Mutations in a minibinder against a bacterial TIR domain-containing protein

The starting design is a 64-residue helical minibinder that lies across loops, a short stretch of strand and nearby helices of a bacterial TIR domain-containing protein. All structures and binding effects described here are predicted by computation, and none has been measured.

Target sequence: MAYSGVRRKVFISHYGVDRDAVRSFIDKWSSVFIAKEIGVYDEADFIDSNDSDYVMTRIRQDYLSDSTITIVLMGTCTHSRRYIDWEIKSSLRQGSYTPNGLIGIVLPNVKEAPHIPERFAANFSKTEDCYAQYHWAPTSEEQLGRWIEEAFESRTKKAYLINNSQTMWKYNRKCKHCGYTH

Starting binder sequence: MSLEDFIKDMSEYQAEAYRFYYENGAEAFKQYMRDNPSGEEDFLVYQALLDDIEDDDEFKRLLQ

The predicted pose of the binder on its target:
Amino acid sequence: MAYSGVRRKVFISHYGVDRDAVRSFIDKWSSVFIAKEIGVYDEADFIDSNDSDYVMTRIRQDYLSDSTITIVLMGTCTHSRRYIDWEIKSSLRQGSYTPNGLIGIVLPNVKEAPHIPERFAANFSKTEDCYAQYHWAPTSEEQLGRWIEEAFESRTKKAYLINNSQTMWKYNRKCKHCGYTH
Amino acid sequence: MSLEDFIKDMSEYQAEAYRFYYENGAEAFKQYMRDNPSGEEDFLVYQALLDDIEDDDEFKRLLQ
Repeated sequence: MAYSGVRRKVFISHYGVDRDAVRSFIDKWSSVFIAKEIGVYDEADFIDSNDSDYVMTRIRQDYLSDSTITIVLMGTCTHSRRYIDWEIKSSLRQGSYTPNGLIGIVLPNVKEAPHIPERFAANFSKTEDCYAQYHWAPTSEEQLGRWIEEAFESRTKKAYLINNSQTMWKYNRKCKHCGYTH
Repeated sequence: MSLEDFIKDMSEYQAEAYRFYYENGAEAFKQYMRDNPSGEEDFLVYQALLDDIEDDDEFKRLLQ
């Protein structure tokens, strides 16, 4: 039976090396949500900027656009990328913005549990209530749809739990899996 | 549907966890994970996996 719930607009945050797995994920689950990954920037667009408010505003306007949910598709080295940090930071901004719901999903191309981006981990817990959700690959359209709706509700019901206080990353960092900075 | 059909598109890590749970049950799964060393990040990832398995209505039907 085809998915019949609301198709929320979702920004897909991912590391470029995982693009084939990301494309497969979007294709497989396209009935559940509307993917807003079009226009995924490269680092060159922001390489010389040191103004956090400028970068966060650019990302909201140009990349997150009218999305309401951010899904971080987690591959092996996703945690090491500064633009993943920037996309999460922009997703979690409040004040004049309603934050995006935040979901991490492990890509099926990983060989072992991936490391979690630092800003994501600041919003995820298994011992207390938290803003973000973290999941392994969904097994049904209904399951993924439910995760997205819960994240949508969290935008207003759980925004007080957001921790977005860490300074924006300036540089890519060493991947904890492979030991290299890519 | 068979277990292997259910898990065929998962990563090896996720598939192994679902298979273990299917073959051995929830308590064995929880015990195995408690007995193996892990850091805080591994705990979060393991607990998320267990929670996903136990909240999976389609998988629960397969267990019956």

Binder helix 4 supplies most of the interface. At one end, its Glu41 hydrogen-bonds to target His115 and the backbone of Ile116. Binder Leu44 rests on the target loop from Phe124 to Lys126, while binder Val45, Ala48 and Leu49 cover the patch around target Tyr134 and Trp136. Further along, binder Asp51 and Asp55 form salt bridges with target Lys126 and Arg146, respectively, and binder Asp52 hydrogen-bonds to target His135 and the backbone of Trp136.

From helix 2, binder Tyr13 and Gln14 also close in on target Trp136. Binder Phe6 and Asp56 meet target Thr139, binder Ser11 touches target Pro108, and binder Asp9 pairs with target Lys28. Each variant is made from the working design, the best so far, and compared with it. Mutations always refer to the binder.

1. Val45→Glu scores far below the starting design. In helix 4, the valine lies against target Ala113, Tyr134 and Trp136. Glutamate keeps the backbone hydrogen bond to target Trp136 and reaches Ile116, but no longer packs against the tryptophan, and binder Leu44 loses touch with target Ser125. A likely cost is a carboxylate sitting in a largely nonpolar patch without a hydrogen-bond partner of its own.

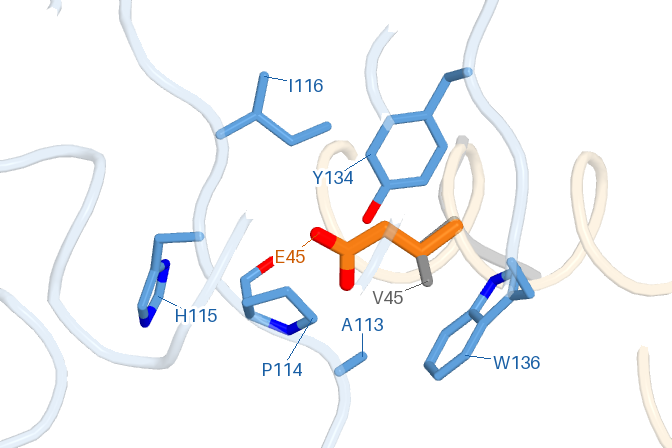
Val45→Glu near target Ala113, Ile116, Tyr134 and Trp136, with the old side chain gray, the new one orange and target residues blue. Throughout, dashed lines are the polar contacts of just the one model drawn; the text follows the consensus of the predictions, so the two can differ.

2. With Tyr13→Phe + Gln14→His + Ala48→Asn, predicted binding is much weaker. Beforehand, binder Tyr13 touches target Glu112 and Trp136, binder Gln14 hydrogen-bonds to the backbone of target Ala137, and binder Ala48 sits on target Tyr134. The variant cannot be placed reliably on the target. Losing a hydroxyl, replacing an amide with a ring and putting a polar group against the target tyrosine could each contribute, but their effects cannot be separated.

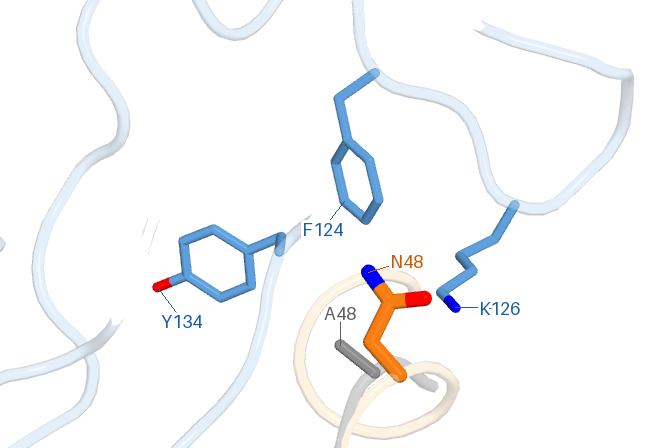
Ala48→Asn near target Phe124, Lys126 and Tyr134, with the variant laid onto the earlier design's pose.

3. Tyr18→Phe + Phe43→Leu + Leu49→Glu is predicted to weaken binding greatly. Binder Tyr18 only grazes target Thr139, and binder Phe43 only grazes target Lys126 and Thr127, whereas binder Leu49 lies against target Trp136. No dependable arrangement emerges afterwards. A charge beside the indole ring is the most plausible cause, though that mutation is not tested alone.

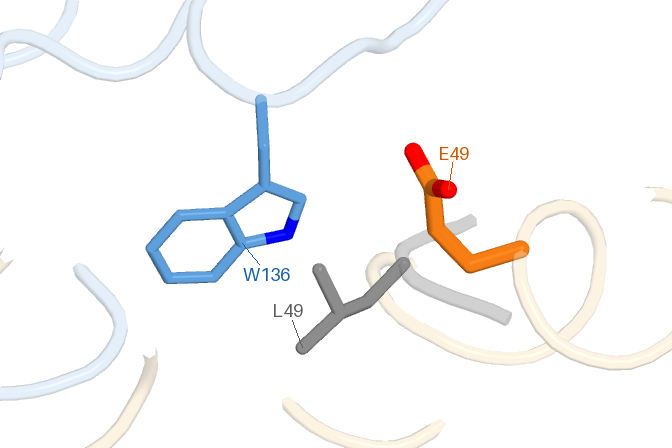
Leu49→Glu beside target Trp136, with the variant superimposed on the earlier design's pose.

4. Tyr13→Glu sends computed binding sharply down. The helix 2 tyrosine packs against target Glu112 and Trp136, and without it the binder's position becomes uncertain. Glutamate removes a broad aromatic surface and would bring a negative charge near target Glu112, either of which could account for the loss.

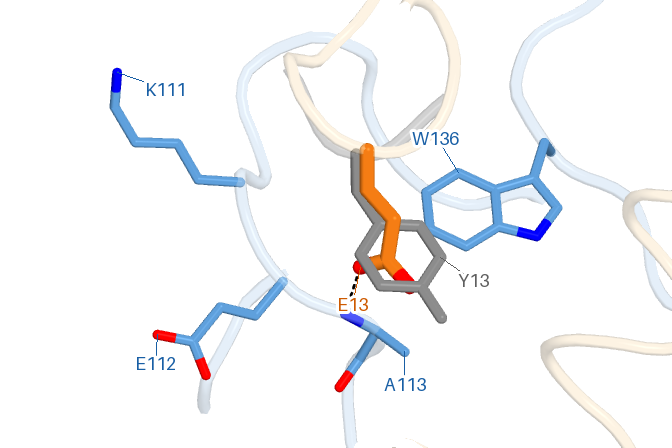
Tyr13→Glu with target Lys111, Glu112, Ala113 and Trp136.

5. For Glu41→Ile, predicted binding is greatly reduced. The glutamate both packs against and hydrogen-bonds to target His115 and Ile116, the latter through the target backbone. Isoleucine makes no lasting contact with the target. Its hydrocarbon side chain cannot accept hydrogen bonds, which suggests that this end of helix 4 needs a polar anchor.

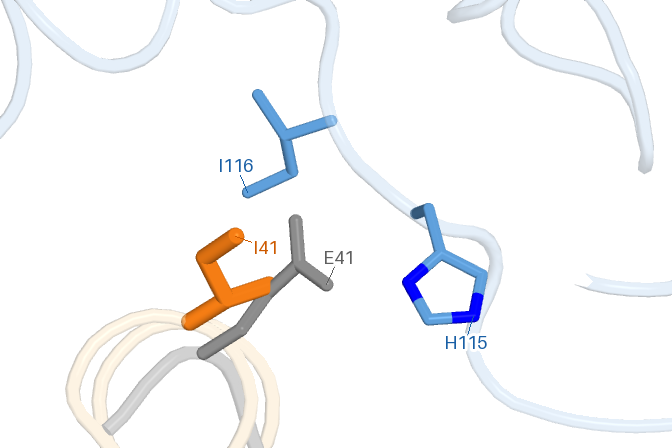
Glu41→Ile beside target His115 and Ile116.

6. Leu49→Val scores far below the working design, which is still the starting sequence. Leucine reaches from helix 4 to target Trp136, while the valine variant has no well-defined placement. Valine is also nonpolar, but it is shorter and branches next to the backbone, a shape less suited to a helix. Poorer packing or a less stable helix may be responsible.

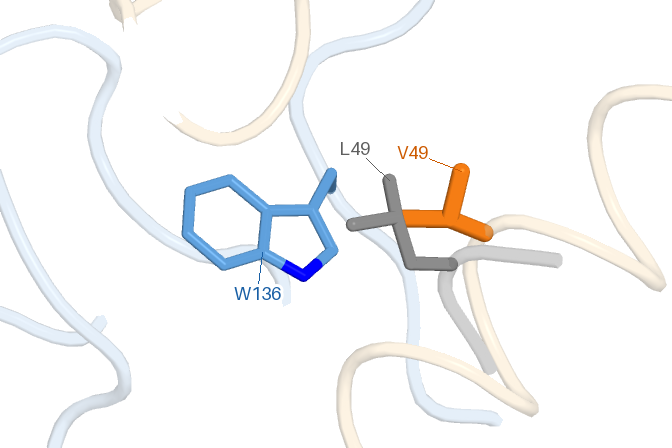
Leu49→Val beside target Trp136.

7. Phe6→Leu is predicted to strengthen binding, and the variant becomes the working design. Both side chains pack from helix 1 against target Thr139. With leucine present, binder Asp56 also packs against that threonine, in addition to hydrogen-bonding to it. The smaller side chain may let the binder settle more closely here while preserving a nonpolar contact.

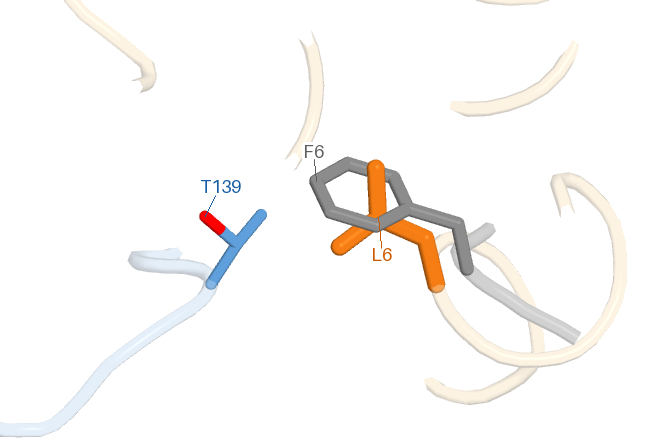
Phe6→Leu beside target Thr139.

8. After Leu44→Val, computed binding goes down steeply. Leucine spans target Phe124, Ser125 and Lys126, but valine reaches only Phe124. One helical turn away, binder Glu41 also loses its hydrogen bond and packing with target His115. The length of leucine appears to matter both for covering the loop and for holding the neighbouring anchor in place.

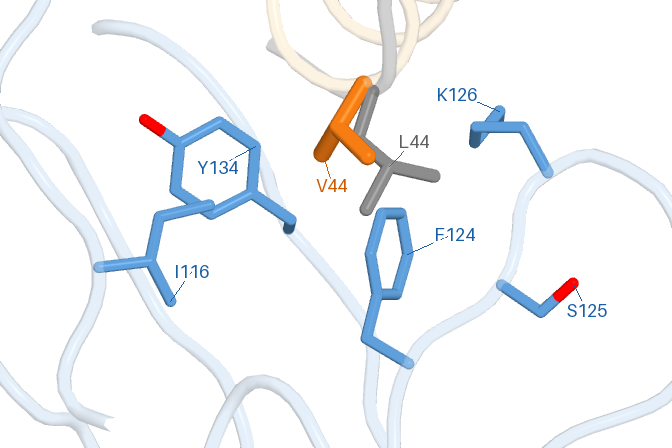
Leu44→Val among target Ile116, Phe124, Ser125, Lys126 and Tyr134.

9. Glu41→Phe makes predicted binding much weaker. The hydrogen bonds to target His115 and Ile116 disappear, and the ring merely brushes those residues and target Lys176. Binder Phe43 also comes away from target Thr127, and binder Leu44 from target Phe124 and Ser125. As with isoleucine, nonpolar bulk seems to be no substitute for the carboxylate.

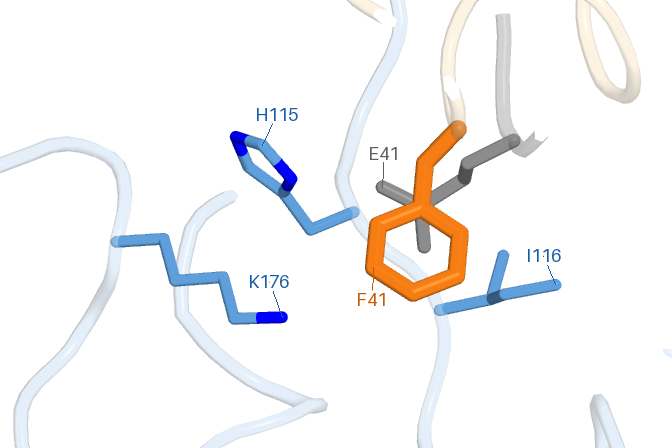
Glu41→Phe with target His115, Ile116 and Lys176.

10. Ser11→Met scores far below the working design. The serine sits in a binder loop against target Pro108, and the methionine variant yields no trustworthy complex. The longer side chain may not fit, or serine may help start helix 2, as it often does just ahead of a helix. The contacts do not settle the question.

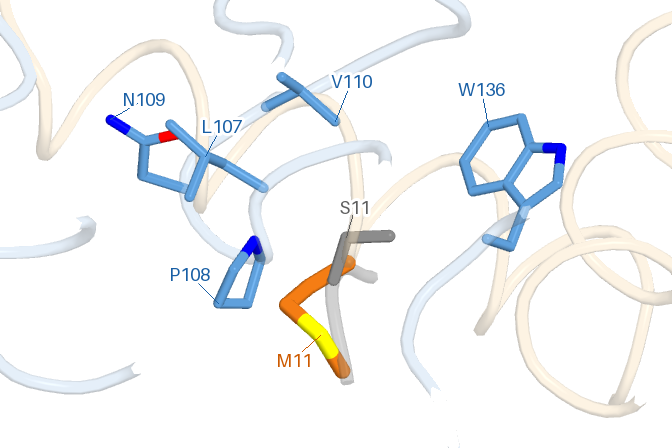
Ser11→Met near target Leu107, Pro108, Val110 and Trp136, with the variant laid onto the earlier design's pose.

11. With Asp51→Ser, predicted binding is reduced. The salt bridge from helix 4 to target Lys126 gives way to a glancing contact, and binder Phe43 no longer rests on target Thr127. Serine is short and neutral, so the missing charge pair is the likely cause. The penalty is smaller than for replacing binder Glu41.

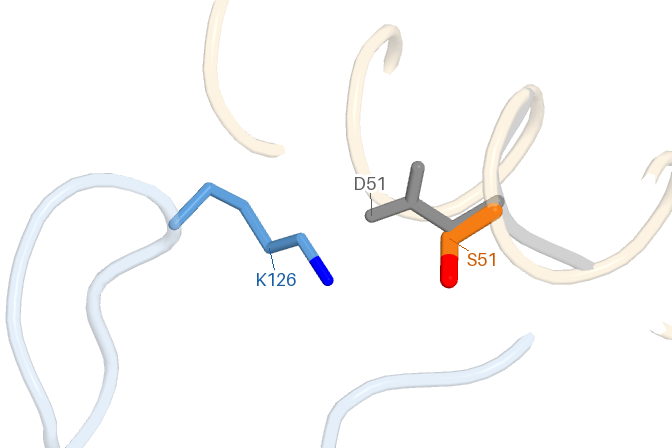
Asp51→Ser beside target Lys126.

12. Glu12→Gly + Tyr18→Phe + Ala48→Arg is predicted to weaken binding severely. Binder Glu12 skims target Val110 and Lys111, binder Tyr18 skims target Thr139, and binder Ala48 fits against target Tyr134. How the variant would dock is unclear. Arginine could crowd the space occupied by a methyl group, and glycine could loosen helix 2, but no single mutation can be blamed.

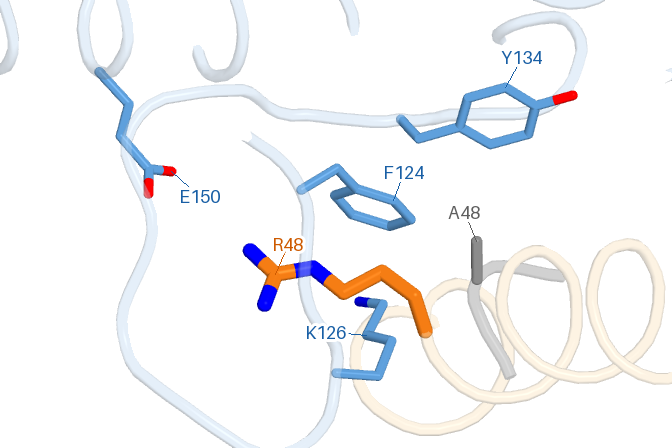
Ala48→Arg near target Phe124, Lys126, Tyr134 and Glu150, with the variant overlaid on the earlier design's pose.

13. For Asp9→Ala + Gln14→Val + Glu41→Tyr, computed binding goes far down. The original side chains provide, in order, a salt bridge to target Lys28, a hydrogen bond to the backbone of target Ala137, and the anchor on target His115 and Ile116. The variant finds no convincing position. Earlier results at binder position 41 suggest that losing the glutamate could be enough, leaving the cost of the other mutations unknown.

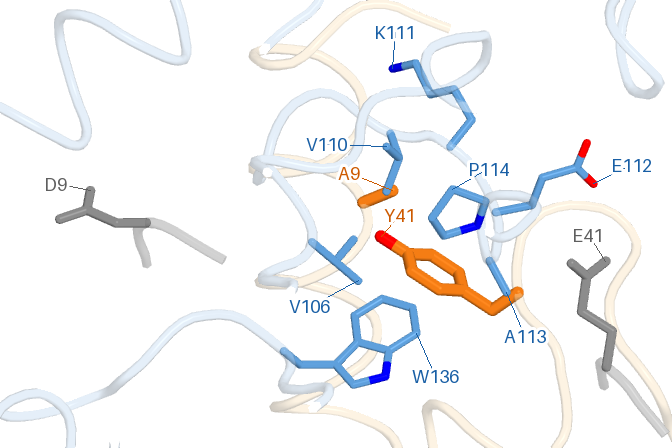
Glu41→Tyr and Asp9→Ala, with the variant laid onto the earlier design's pose and target Val110, Lys111, Glu112, Ala113 and Trp136 among the residues drawn.

14. Leu6→Asn + Asp55→Ser + Asp56→Glu leaves predicted binding greatly reduced. Binder Leu6 and Asp56 both contact target Thr139 in the working design, and binder Asp55 holds target Arg146 through a salt bridge and a backbone hydrogen bond. The new complex is too uncertain to read contacts from. A nonpolar contact, a charge pair and the reach of a hydrogen-bonding group all change together, and any of them could matter.

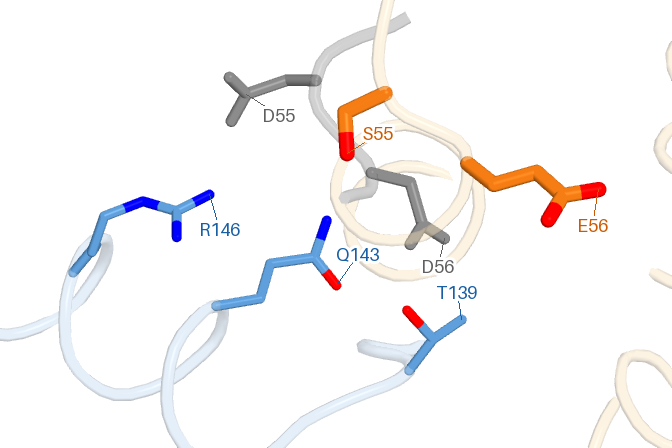
Asp56→Glu and Asp55→Ser near target Thr139, Gln143 and Arg146, with the variant superimposed on the earlier design's pose.

15. Asp42→Ala + Val45→Glu + Asp56→Ser scores above the working design, and all three mutations are carried forward. Binder position 42 has no stable target contact before or after, and binder Ser56 keeps the aspartate's hydrogen bond and packing with target Thr139. Binder Glu45 again gives up packing against target Trp136 while keeping the backbone hydrogen bond, but now also hydrogen-bonds to target Tyr134. Elsewhere, binder Tyr18 packs against target Thr139, binder Asp52 reaches target Trp147, and binder Asp55 hydrogen-bonds to target Gln143. The contrast with variant 1 may arise because the glutamate now has a polar partner, or because removing binder Asp42, a turn away, relieves repulsion along an acidic helix. Binder Leu6 is also present this time, and the gain cannot be assigned to any one mutation.

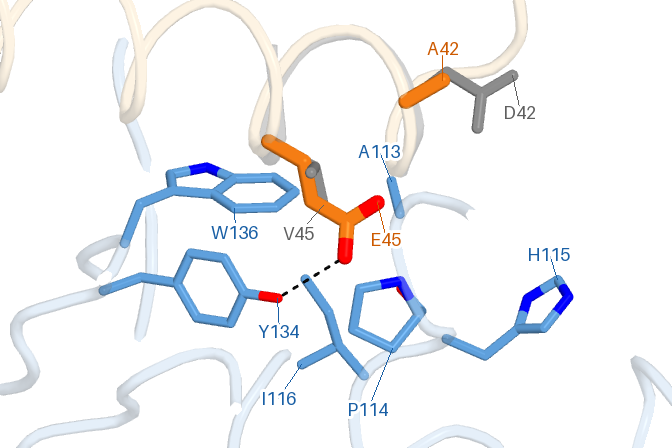
Val45→Glu and Asp42→Ala with target Ala113, His115, Ile116, Tyr134 and Trp136.

16. With Ala48→Trp, predicted binding is much weaker. Alanine touches only target Tyr134, whereas tryptophan spreads over target Lys126, Tyr134, His135 and Trp136 and hydrogen-bonds to the Tyr134 backbone. However, binder Glu41 loses its hold on target His115 and its hydrogen bond to the Ile116 backbone. The large ring probably displaces helix 4, gaining local contacts at the expense of a more valuable anchor.

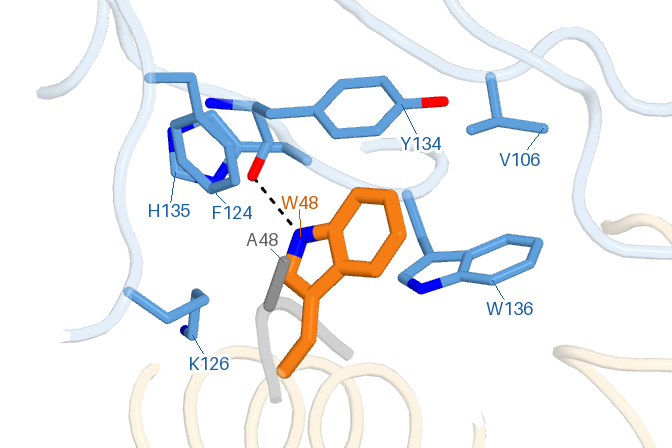
Ala48→Trp among target Phe124, Lys126, Tyr134, His135 and Trp136.

17. Leu49→Val, now made in the updated working design, brings computed binding down, though less steeply than in variant 6. Valine still touches target Trp136, and binder Asp55 gains a hydrogen bond to target Trp147. Binder Glu41, however, stops packing against target His115 and Ile116 and loses its bond to the Ile116 backbone. The helix may shift to keep the shorter side chain in contact. Leucine is retained.

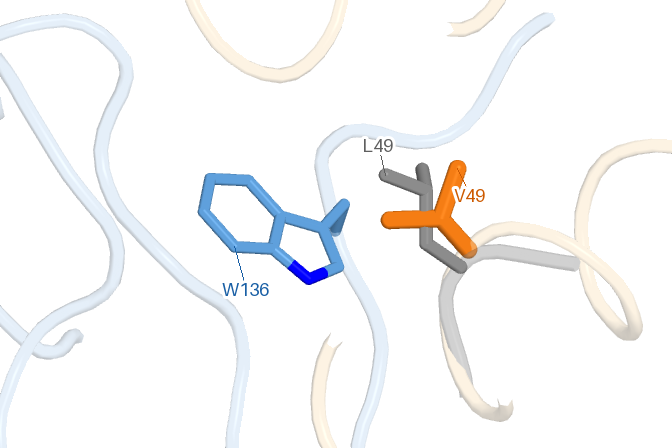
Leu49→Val next to target Trp136.

The best design overall is variant 15, which carries Phe6→Leu + Asp42→Ala + Val45→Glu + Asp56→Ser. It scores far above the starting design, and its interface is predicted with confidence, although binder Asp57 lies close to the like-charged target Glu142.

Final binder sequence: MSLEDLIKDMSEYQAEAYRFYYENGAEAFKQYMRDNPSGEEAFLEYQALLDDIEDSDEFKRLLQ

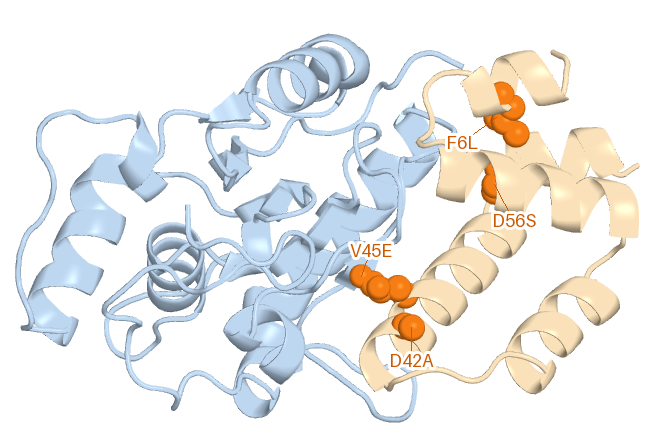
The whole final complex, with the target pale blue, the binder pale orange and the side chains that differ from the start as orange spheres.

The predictions favor a binder helix that covers target Tyr134 and Trp136 and is held by polar contacts on either side. Binder Glu41 is the clearest anchor, hydrogen-bonding to target His115 and the Ile116 backbone. Along the same helix, the preferred residues are leucine at 44 and 49, a small alanine at 48, and aspartate at 51 opposite target Lys126. Outside it, the predictions favor binder Tyr13 against target Trp136, a small Ser11 by target Pro108, and leucine over phenylalanine at 6 beside target Thr139. Binder Asp9, Gln14, Asp52, Asp55 and Ser56 add polar contacts whose individual value is untested.

The changes to avoid, by these predictions, are nonpolar replacements for binder Glu41, shortening the leucines at 44 or 49, an acid at 13, and bulk at 11 or 48, even where it adds contacts. Glutamate at binder position 45 is favored only in company with the other retained mutations, where it finds a hydrogen bond to target Tyr134.